A phenylalanine on one of the target's helices offers a broad aromatic face, and the starting design, a 68-residue minibinder, gathers several side chains around it. The target is actin-related protein 2/3 complex subunit 5 from Trypanosoma, possibly just one domain of it. Every structure and outcome here comes from computation, and none from an assay.

Target sequence: MSRMAPLLDKVENIPFPNLTFPHIRNIASELVTMGASDADIERELTSLTSQQQDTLMKVLYCCLEHDSKSSSTYFRWHAKLYALVGPGSITRVLTEKKV

Starting design: SSLIEALRRVVENAETAEEAVEEAEEAAEGDDEARRYVKALKETVEKNGLPLEMVRPLLLAYIRRLAS

Structure prediction before any mutation:
């Protein structure tokens, strides 16, 4: 069962320019504590809906901006998510941040 | 700050992901936190084959952290 899906649902309606680390602290904790293996990361990501995957992409950028200590973990999740969803998700997310 | 400016030049000028992380690594010399971030990014590029279009926003995220 996905532990991140309900957490992502809680923040999916926050516009990316307004998304801050306090909003997503619990998700960041799950990213750090959950994903020991590539298989676990891939299983979690494929269990998410397309909207939850886009939300997670925004969360990962927020995590990288505010918690550099865990950047290796966030990069692993980001790379796997990118491989799954492709560059269009990145473009959407980054356009929303700058607007 | 000279680190922020150097990293912005990398984002603007690099033509490949590999070039971007190598130049960022050089820019980050002398700053332990920046070196760790860029090393982790470089390793991710090497392991997962991240394209330049992914490396640029990851470097911009670090620049925004430095500027905040």
């Amino acid at each position: 069962m996905s532990r991140m899906a309900p957490l992502l649902d809680k923040v999916e309606n926050i516009p990316f320019p307004n998304l801050t680390f306090p909003h997503i602290r619990n998700i960041a904790s799950e990213l750090v504590t959950m994903g020991a293996s590539d298989a676990d990361i891939e299983r979690e990501l494929t269990s998410l809906t397309s909207q939850q995957q886009d939300t997670l992409m925004k969360v990962l950028y927020c995590c990288l901006e505010h918690d550099s200590k865990s950047s290796s973990t966030y990069f692993r999740w980001h790379a796997k998510l990118y491989a799954l969803v492709g560059p269009g998700s990145i473009t959407r997310v980054l356009t929303e941040k700058k607007v | 700050s000279s680190l922020i400016e150097a990293l912005r030049r990398v984002v603007e000028n690099a033509e490949t992901a590999e070039e971007a992380v190598e130049e960022a690594e050089e820019a980050a010399e002398g700053d332990d936190e920046a070196r760790r971030y860029v090393k982790a990014l470089k390793e991710t590029v090497e392991k997962n084959g991240l394209p330049l279009e992914m490396v640029r926003p990851l470097l911009l995220a670090y620049i925004r952290r430095l500027a905040s």

That phenylalanine is the target's F75. It meets Y37, A40, L41 and T44 from the binder's third helix and L58 from its fourth. The fourth helix also reaches the target's Y61, Y82, I90 and L94, while the binder's K47 and R64 form salt bridges with the target's D38 and E65. Each mutant is compared with the working design, the best one so far.

## P57A

The P57A substitution is predicted to reduce affinity. In the fourth helix, the binder's P57 rests against the target's Y61 and L94, but with alanine the binder cannot be placed reliably. The proline ring probably supplies nonpolar surface that a methyl group cannot.

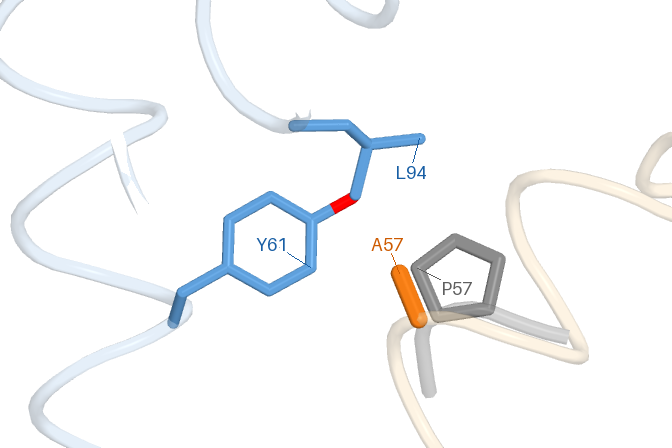
P57A beside the target's Y61 and L94, with the old side chain gray, the new one orange and target residues blue. Dashes in these pictures mark polar contacts in a single prediction; the discussion ignores those that don't recur across predictions.

## T16S

In predicted binding, the T16S variant is essentially unchanged. Neither threonine nor serine at this binder loop position makes steady contact with the target, so the missing methyl group seems to matter little. T16 stays.

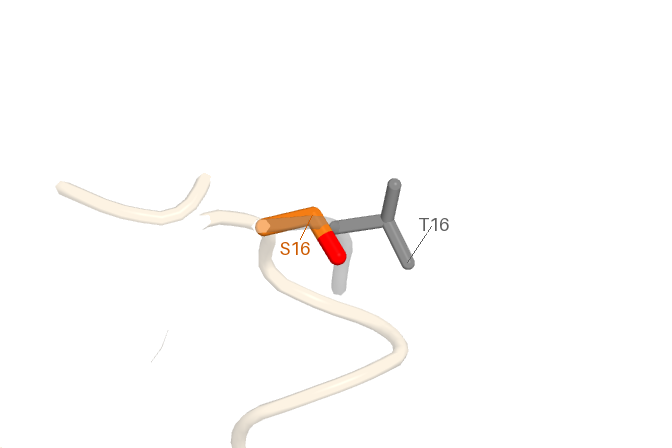
T16S, with no target residue near enough to draw.

## Y37W/M54L

Should Y37W/M54L be adopted, the target is expected to be held more weakly. The binder's Y37 lies against the target's S71 and F75, and its M54 against H78, Y82 and I90. The mutant has no dependable pose. A larger ring or a branched chain could each fit poorly, and their effects cannot be separated.

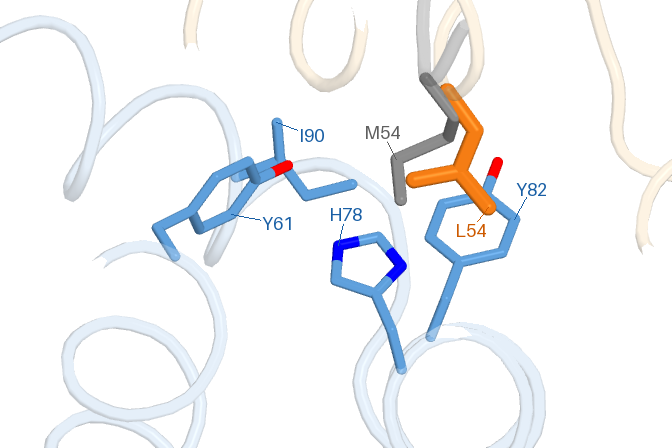
M54L among the target's Y61, H78, Y82 and I90.

## L41N

The binder with L41N falls far below the working design in predicted affinity. Its L41 covers part of the target's F75, and with asparagine the modelled complex becomes uncertain. A polar amide is probably a poor substitute for leucine against an aromatic ring.

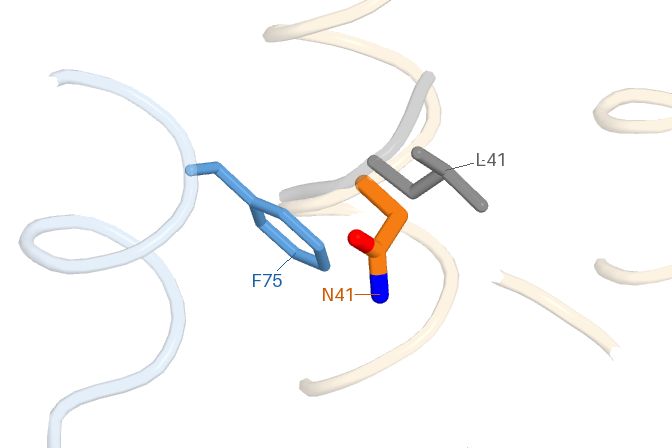
L41N near the target's F75, overlaid on the earlier design's pose.

## L41Y/M54L

The computed consequence of L41Y/M54L for complex formation is a large loss. The mutations alter the binder's contact with the target's F75 and its packing around H78 and Y82, and no convincing arrangement emerges. Tyrosine may be too bulky at position 41, although M54L could also contribute.

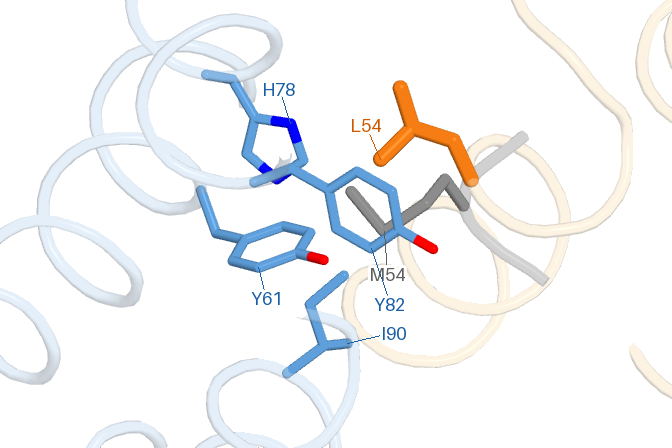
M54L with the target's Y61, H78, Y82 and I90.

## Y37L/R65N

In silico, Y37L/R65N should lower affinity sharply. The binder gives up the aromatic ring beside the target's F75, along with an arginine that lies against the target's E65 and hydrogen-bonds to its S68. The resulting pose is unreliable, and this pair alone cannot show which mutation matters.

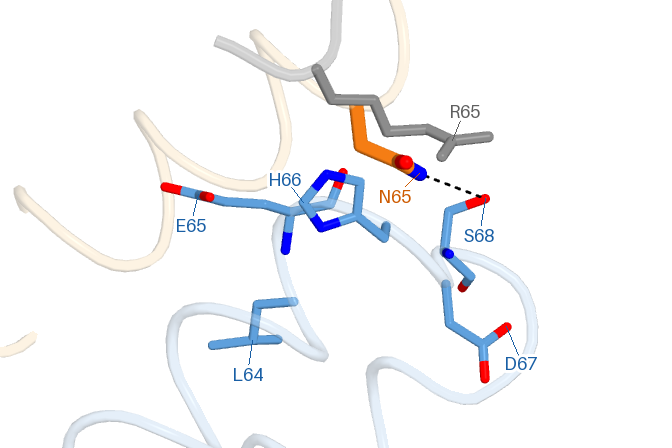
R65N beside the target's stretch from L64 to S68.

## L50Q/S68Q

The L50Q/S68Q substitutions are predicted to enhance affinity greatly. Both lie in binder loops. L50 packs against the target's A79, whereas Q50 only grazes A79 and Y82. The binder's S68 has no steady partner, and Q68 just brushes the target's H66.

Elsewhere, the binder's E53 gains contact with the target's P87, and the target's I90 exchanges the binder's M54 for P57. The binder's N48 leaves A79. The glutamines' own faint contacts hardly explain the gain, which may reflect a reseating of the fourth helix. Both mutations enter the working design.

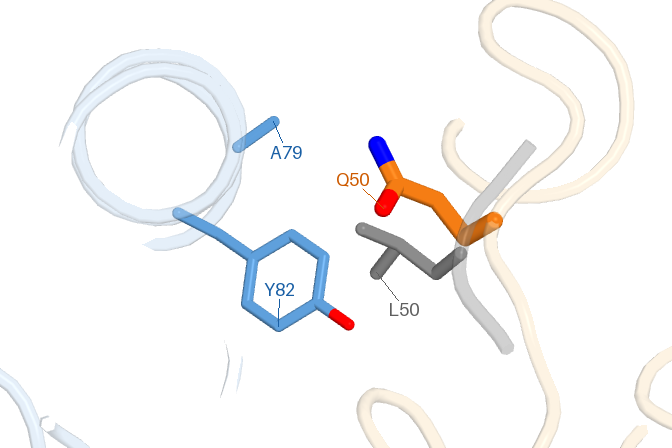
L50Q next to the target's A79 and Y82.

## Y37T

In modelled binding, the Y37T variant is severely impaired. The binder's Y37 now spans the target's L64, S71 and F75, and with threonine no trustworthy pose remains. This single mutation suggests that a short side chain cannot replace the reach and flat surface of tyrosine.

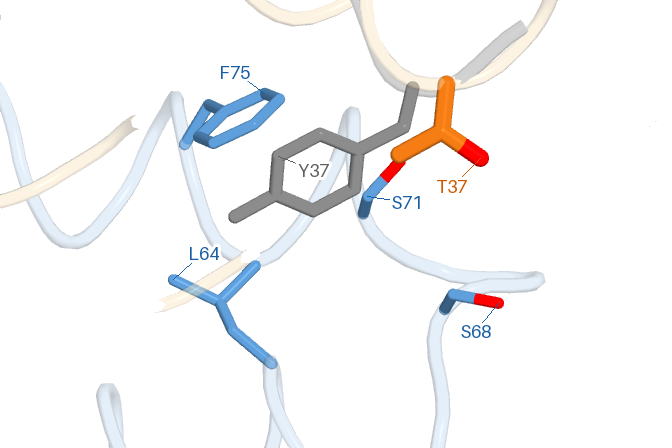
Y37T overlaid on the earlier pose, with the target's L64, S68, S71 and F75.

## P57M

Should P57M be adopted, the predicted hold on the target will be much weaker. The binder's P57 sits among the target's Y61, I90 and L94, while the methionine mutant cannot be positioned with confidence. Since both smaller and longer nonpolar replacements fare poorly, proline's compact shape or its backbone constraint seems to matter.

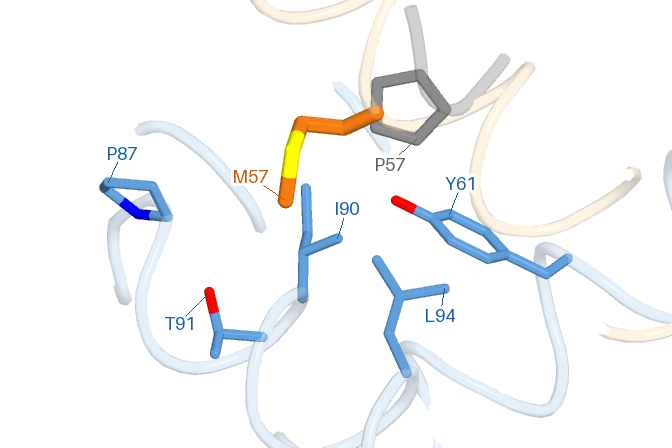
P57M among the target's Y61, P87, I90, T91 and L94.

## E33Q/L41V

The binder with E33Q/L41V is predicted to underperform the working design by a wide margin. E33Q removes the charge from a binder side chain that hydrogen-bonds to the target's S68, and L41V shortens one that touches the target's F75. The pose becomes doubtful, and either mutation could be responsible.

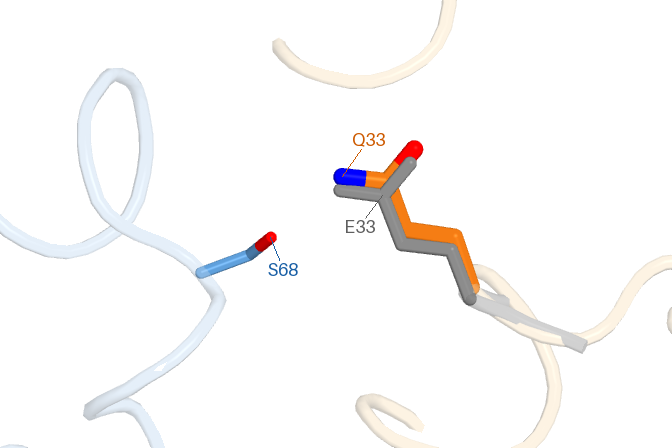
E33Q near the target's S68, overlaid on the earlier pose.

## Q50E/E53D

For Q50E/E53D, the calculation gives a large loss in binding. The binder's E53 hydrogen-bonds to the target's Y82 and packs against P87, but the shorter D53 only skims these residues and I90. At binder position 50, glutamate keeps a faint contact with the target's A79 but not Y82. The binder's A40 also loses the target's S72. Aspartate's shorter reach is a plausible cause, though the added charge at position 50 may contribute.

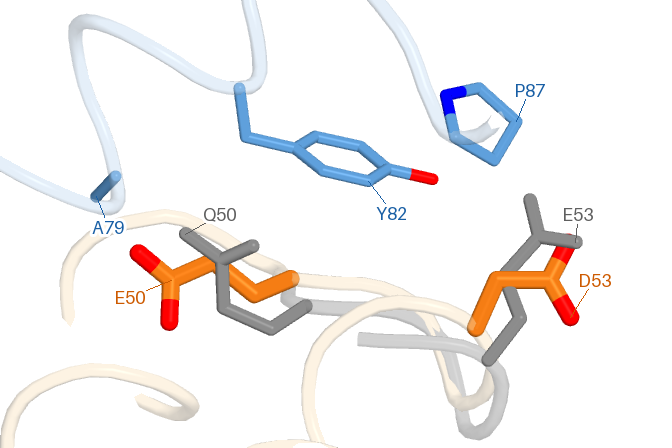
Q50E and E53D with the target's A79, Y82 and P87.

## A61P

In silico, A61P should raise affinity. The binder's A61 scarcely reaches the target's Y61, L64 and E65, whereas proline packs against them. The binder's Y37 and Y62 also gain contact with the target's S68. Against this, its R65 loses packing on the target's E65, and its K47 nears the like-charged R76 of the target.

Proline often disturbs a helix, but here the closer fit apparently outweighs any cost. A61P joins the working design.

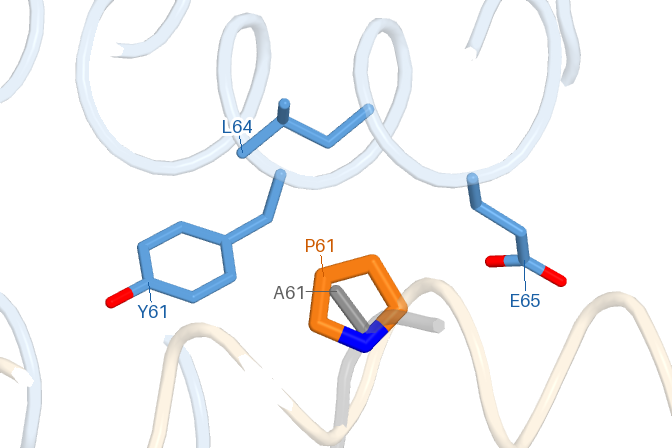
A61P against the target's Y61, L64 and E65.

## L60K

The L60K substitution is predicted to reduce affinity greatly. The binder's L60 lightly touches the target's L94, and lysine makes no steady contact. The binder's K47 also moves away from the target's R76. A charge may be unwelcome beside this nonpolar patch, but the contacts do not account for so large an effect.

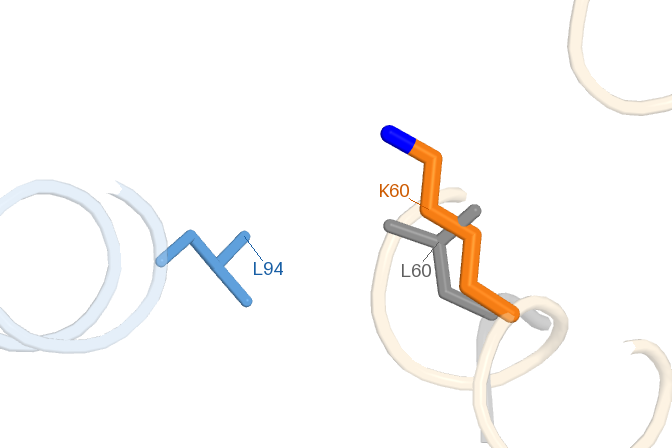
L60K near the target's L94.

## E33V

In computed binding, the E33V variant is badly impaired. The binder's E33 is by now only in marginal contact with the target's S68, yet valine leaves the complex without a reliable pose. That contact explains little. The loss of a polar group, or valine's weaker preference for helices, might be involved.

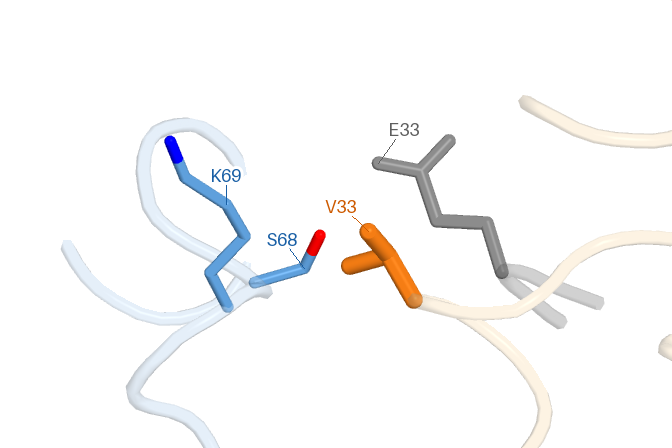
E33V overlaid on the earlier pose, beside the target's S68 and K69.

## R36G/M54V

Should R36G/M54V be adopted, the target is expected to be held more tightly. Binder position 36, in the third helix, has no steady target contact before or after. M54 packs against the target's H78 and Y82, while V54 keeps only Y82. The binder's L60 settles onto the target's L94, and its P51 loses packing on Y82.

A smaller residue at position 54 may let the fourth helix sit differently, but neither mutation is tested alone. Both are carried into the working design.

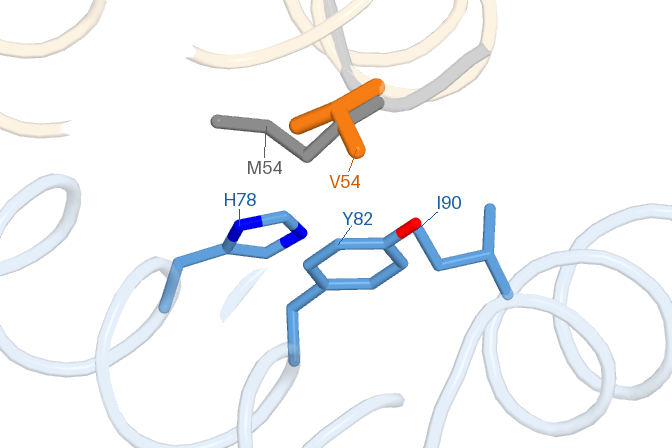
M54V with the target's H78, Y82 and I90.

## P51R/P61Y

The binder with P51R/P61Y trails the working design by far in predicted affinity. Its loop residue P51 has only slight contact with the target's Y82, while its P61 fits against the target's Y61, L64 and E65. The mutant cannot be placed with any certainty. Tyrosine may crowd a space that suits proline, though arginine could also disturb the loop.

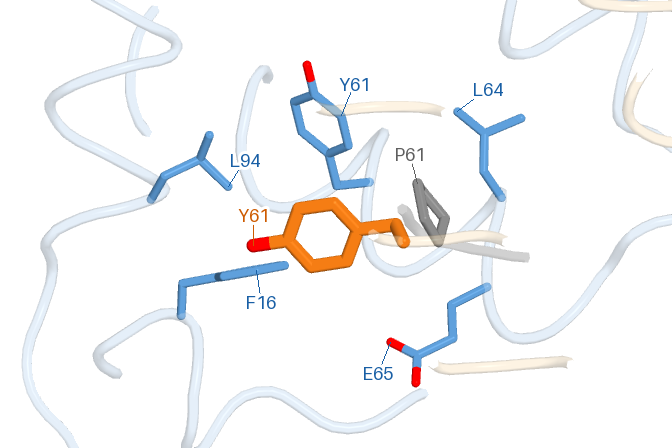
P61Y on the binder, among the target's F16, Y61, L64, E65 and L94.

## Y37R/L60F

The modelled result of Y37R/L60F is a large loss in binding. The binder's Y37 lies across the target's L64, S68, S71 and F75, and its L60 rests on L94. With a flexible, charged chain at the first site and a bulky ring at the second, no credible pose is found. Either could be at fault.

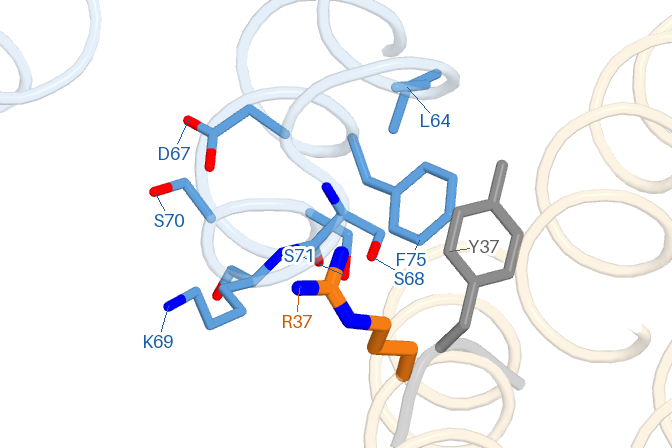
Y37R overlaid on the earlier pose, with target residues including L64, S68, S71 and F75.

## Y37L/R64H

In silico, Y37L/R64H should lower affinity steeply. Besides its tyrosine at the target's F75, the binder loses R64, which packs against the target's F16 and forms a salt bridge with E65. Histidine is shorter and usually uncharged. The pose is again uncertain, consistent with the other replacements of Y37, so the cost of R64H itself is unknown.

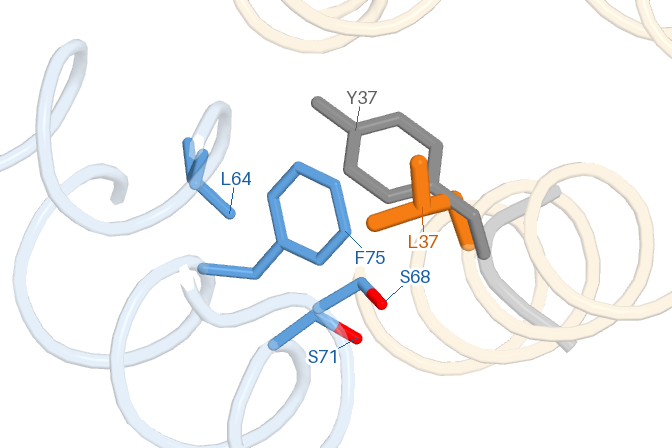
Y37L facing the target's L64, S68, S71 and F75.

## R64K/R65N

The R64K/R65N substitutions are predicted to be roughly neutral for affinity. The binder's K64 still touches the target's E65 but lacks arginine's salt bridge and its contact with F16. Like R65, the binder's N65 packs against E65 and hydrogen-bonds to its backbone. The binder's L60 loses its packing on the target's L94.

These arginines therefore appear replaceable, which points to Y37L as the likelier cause of the loss with Y37L/R65N. The working design keeps both arginines.

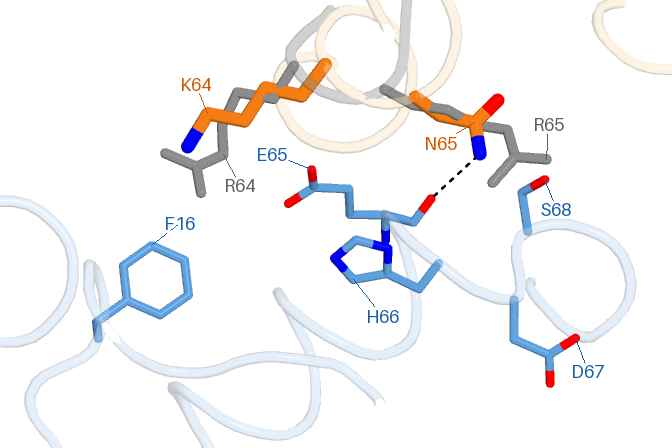
R64K and R65N near the target's F16, E65, H66, D67 and S68.

## What the target asks of a binder

The best design carries R36G/L50Q/M54V/A61P/S68Q. Its interface is modelled with confidence, and its predicted binding is far better than that of the starting design.

Final design: SSLIEALRRVVENAETAEEAVEEAEEAAEGDDEARGYVKALKETVEKNGQPLEVVRPLLLPYIRRLAQ

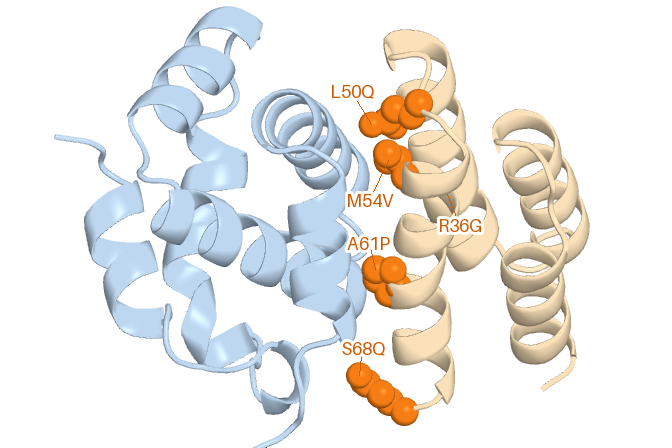
The final complex, with the target pale blue, the binder pale orange and the side chains that differ from the start as orange spheres.

The predictions favor a close nonpolar fit around the target's F75, with tyrosine at binder position 37 and leucine at 41, supported by A40, T44 and L58. Every mutant that replaces Y37 or L41 fares worse, although only Y37T and L41N are tested alone. Against the target's Y61 and its neighbors, the preference is for compact rings, with proline at both 57 and 61 of the binder, and for leucine at 60 beside the target's L94.

At the edges, the models favor glutamate at binder positions 33 and 53, hydrogen-bonding to the target's S68 and Y82. Glutamines at 50 and 68 help as a pair, as does valine at 54 with glycine at 36. Binder positions 64 and 65 tolerate lysine and asparagine together.

The predictions argue against a short side chain at binder position 37, a polar amide at 41, alanine or methionine at 57, lysine at 60 and valine at 33.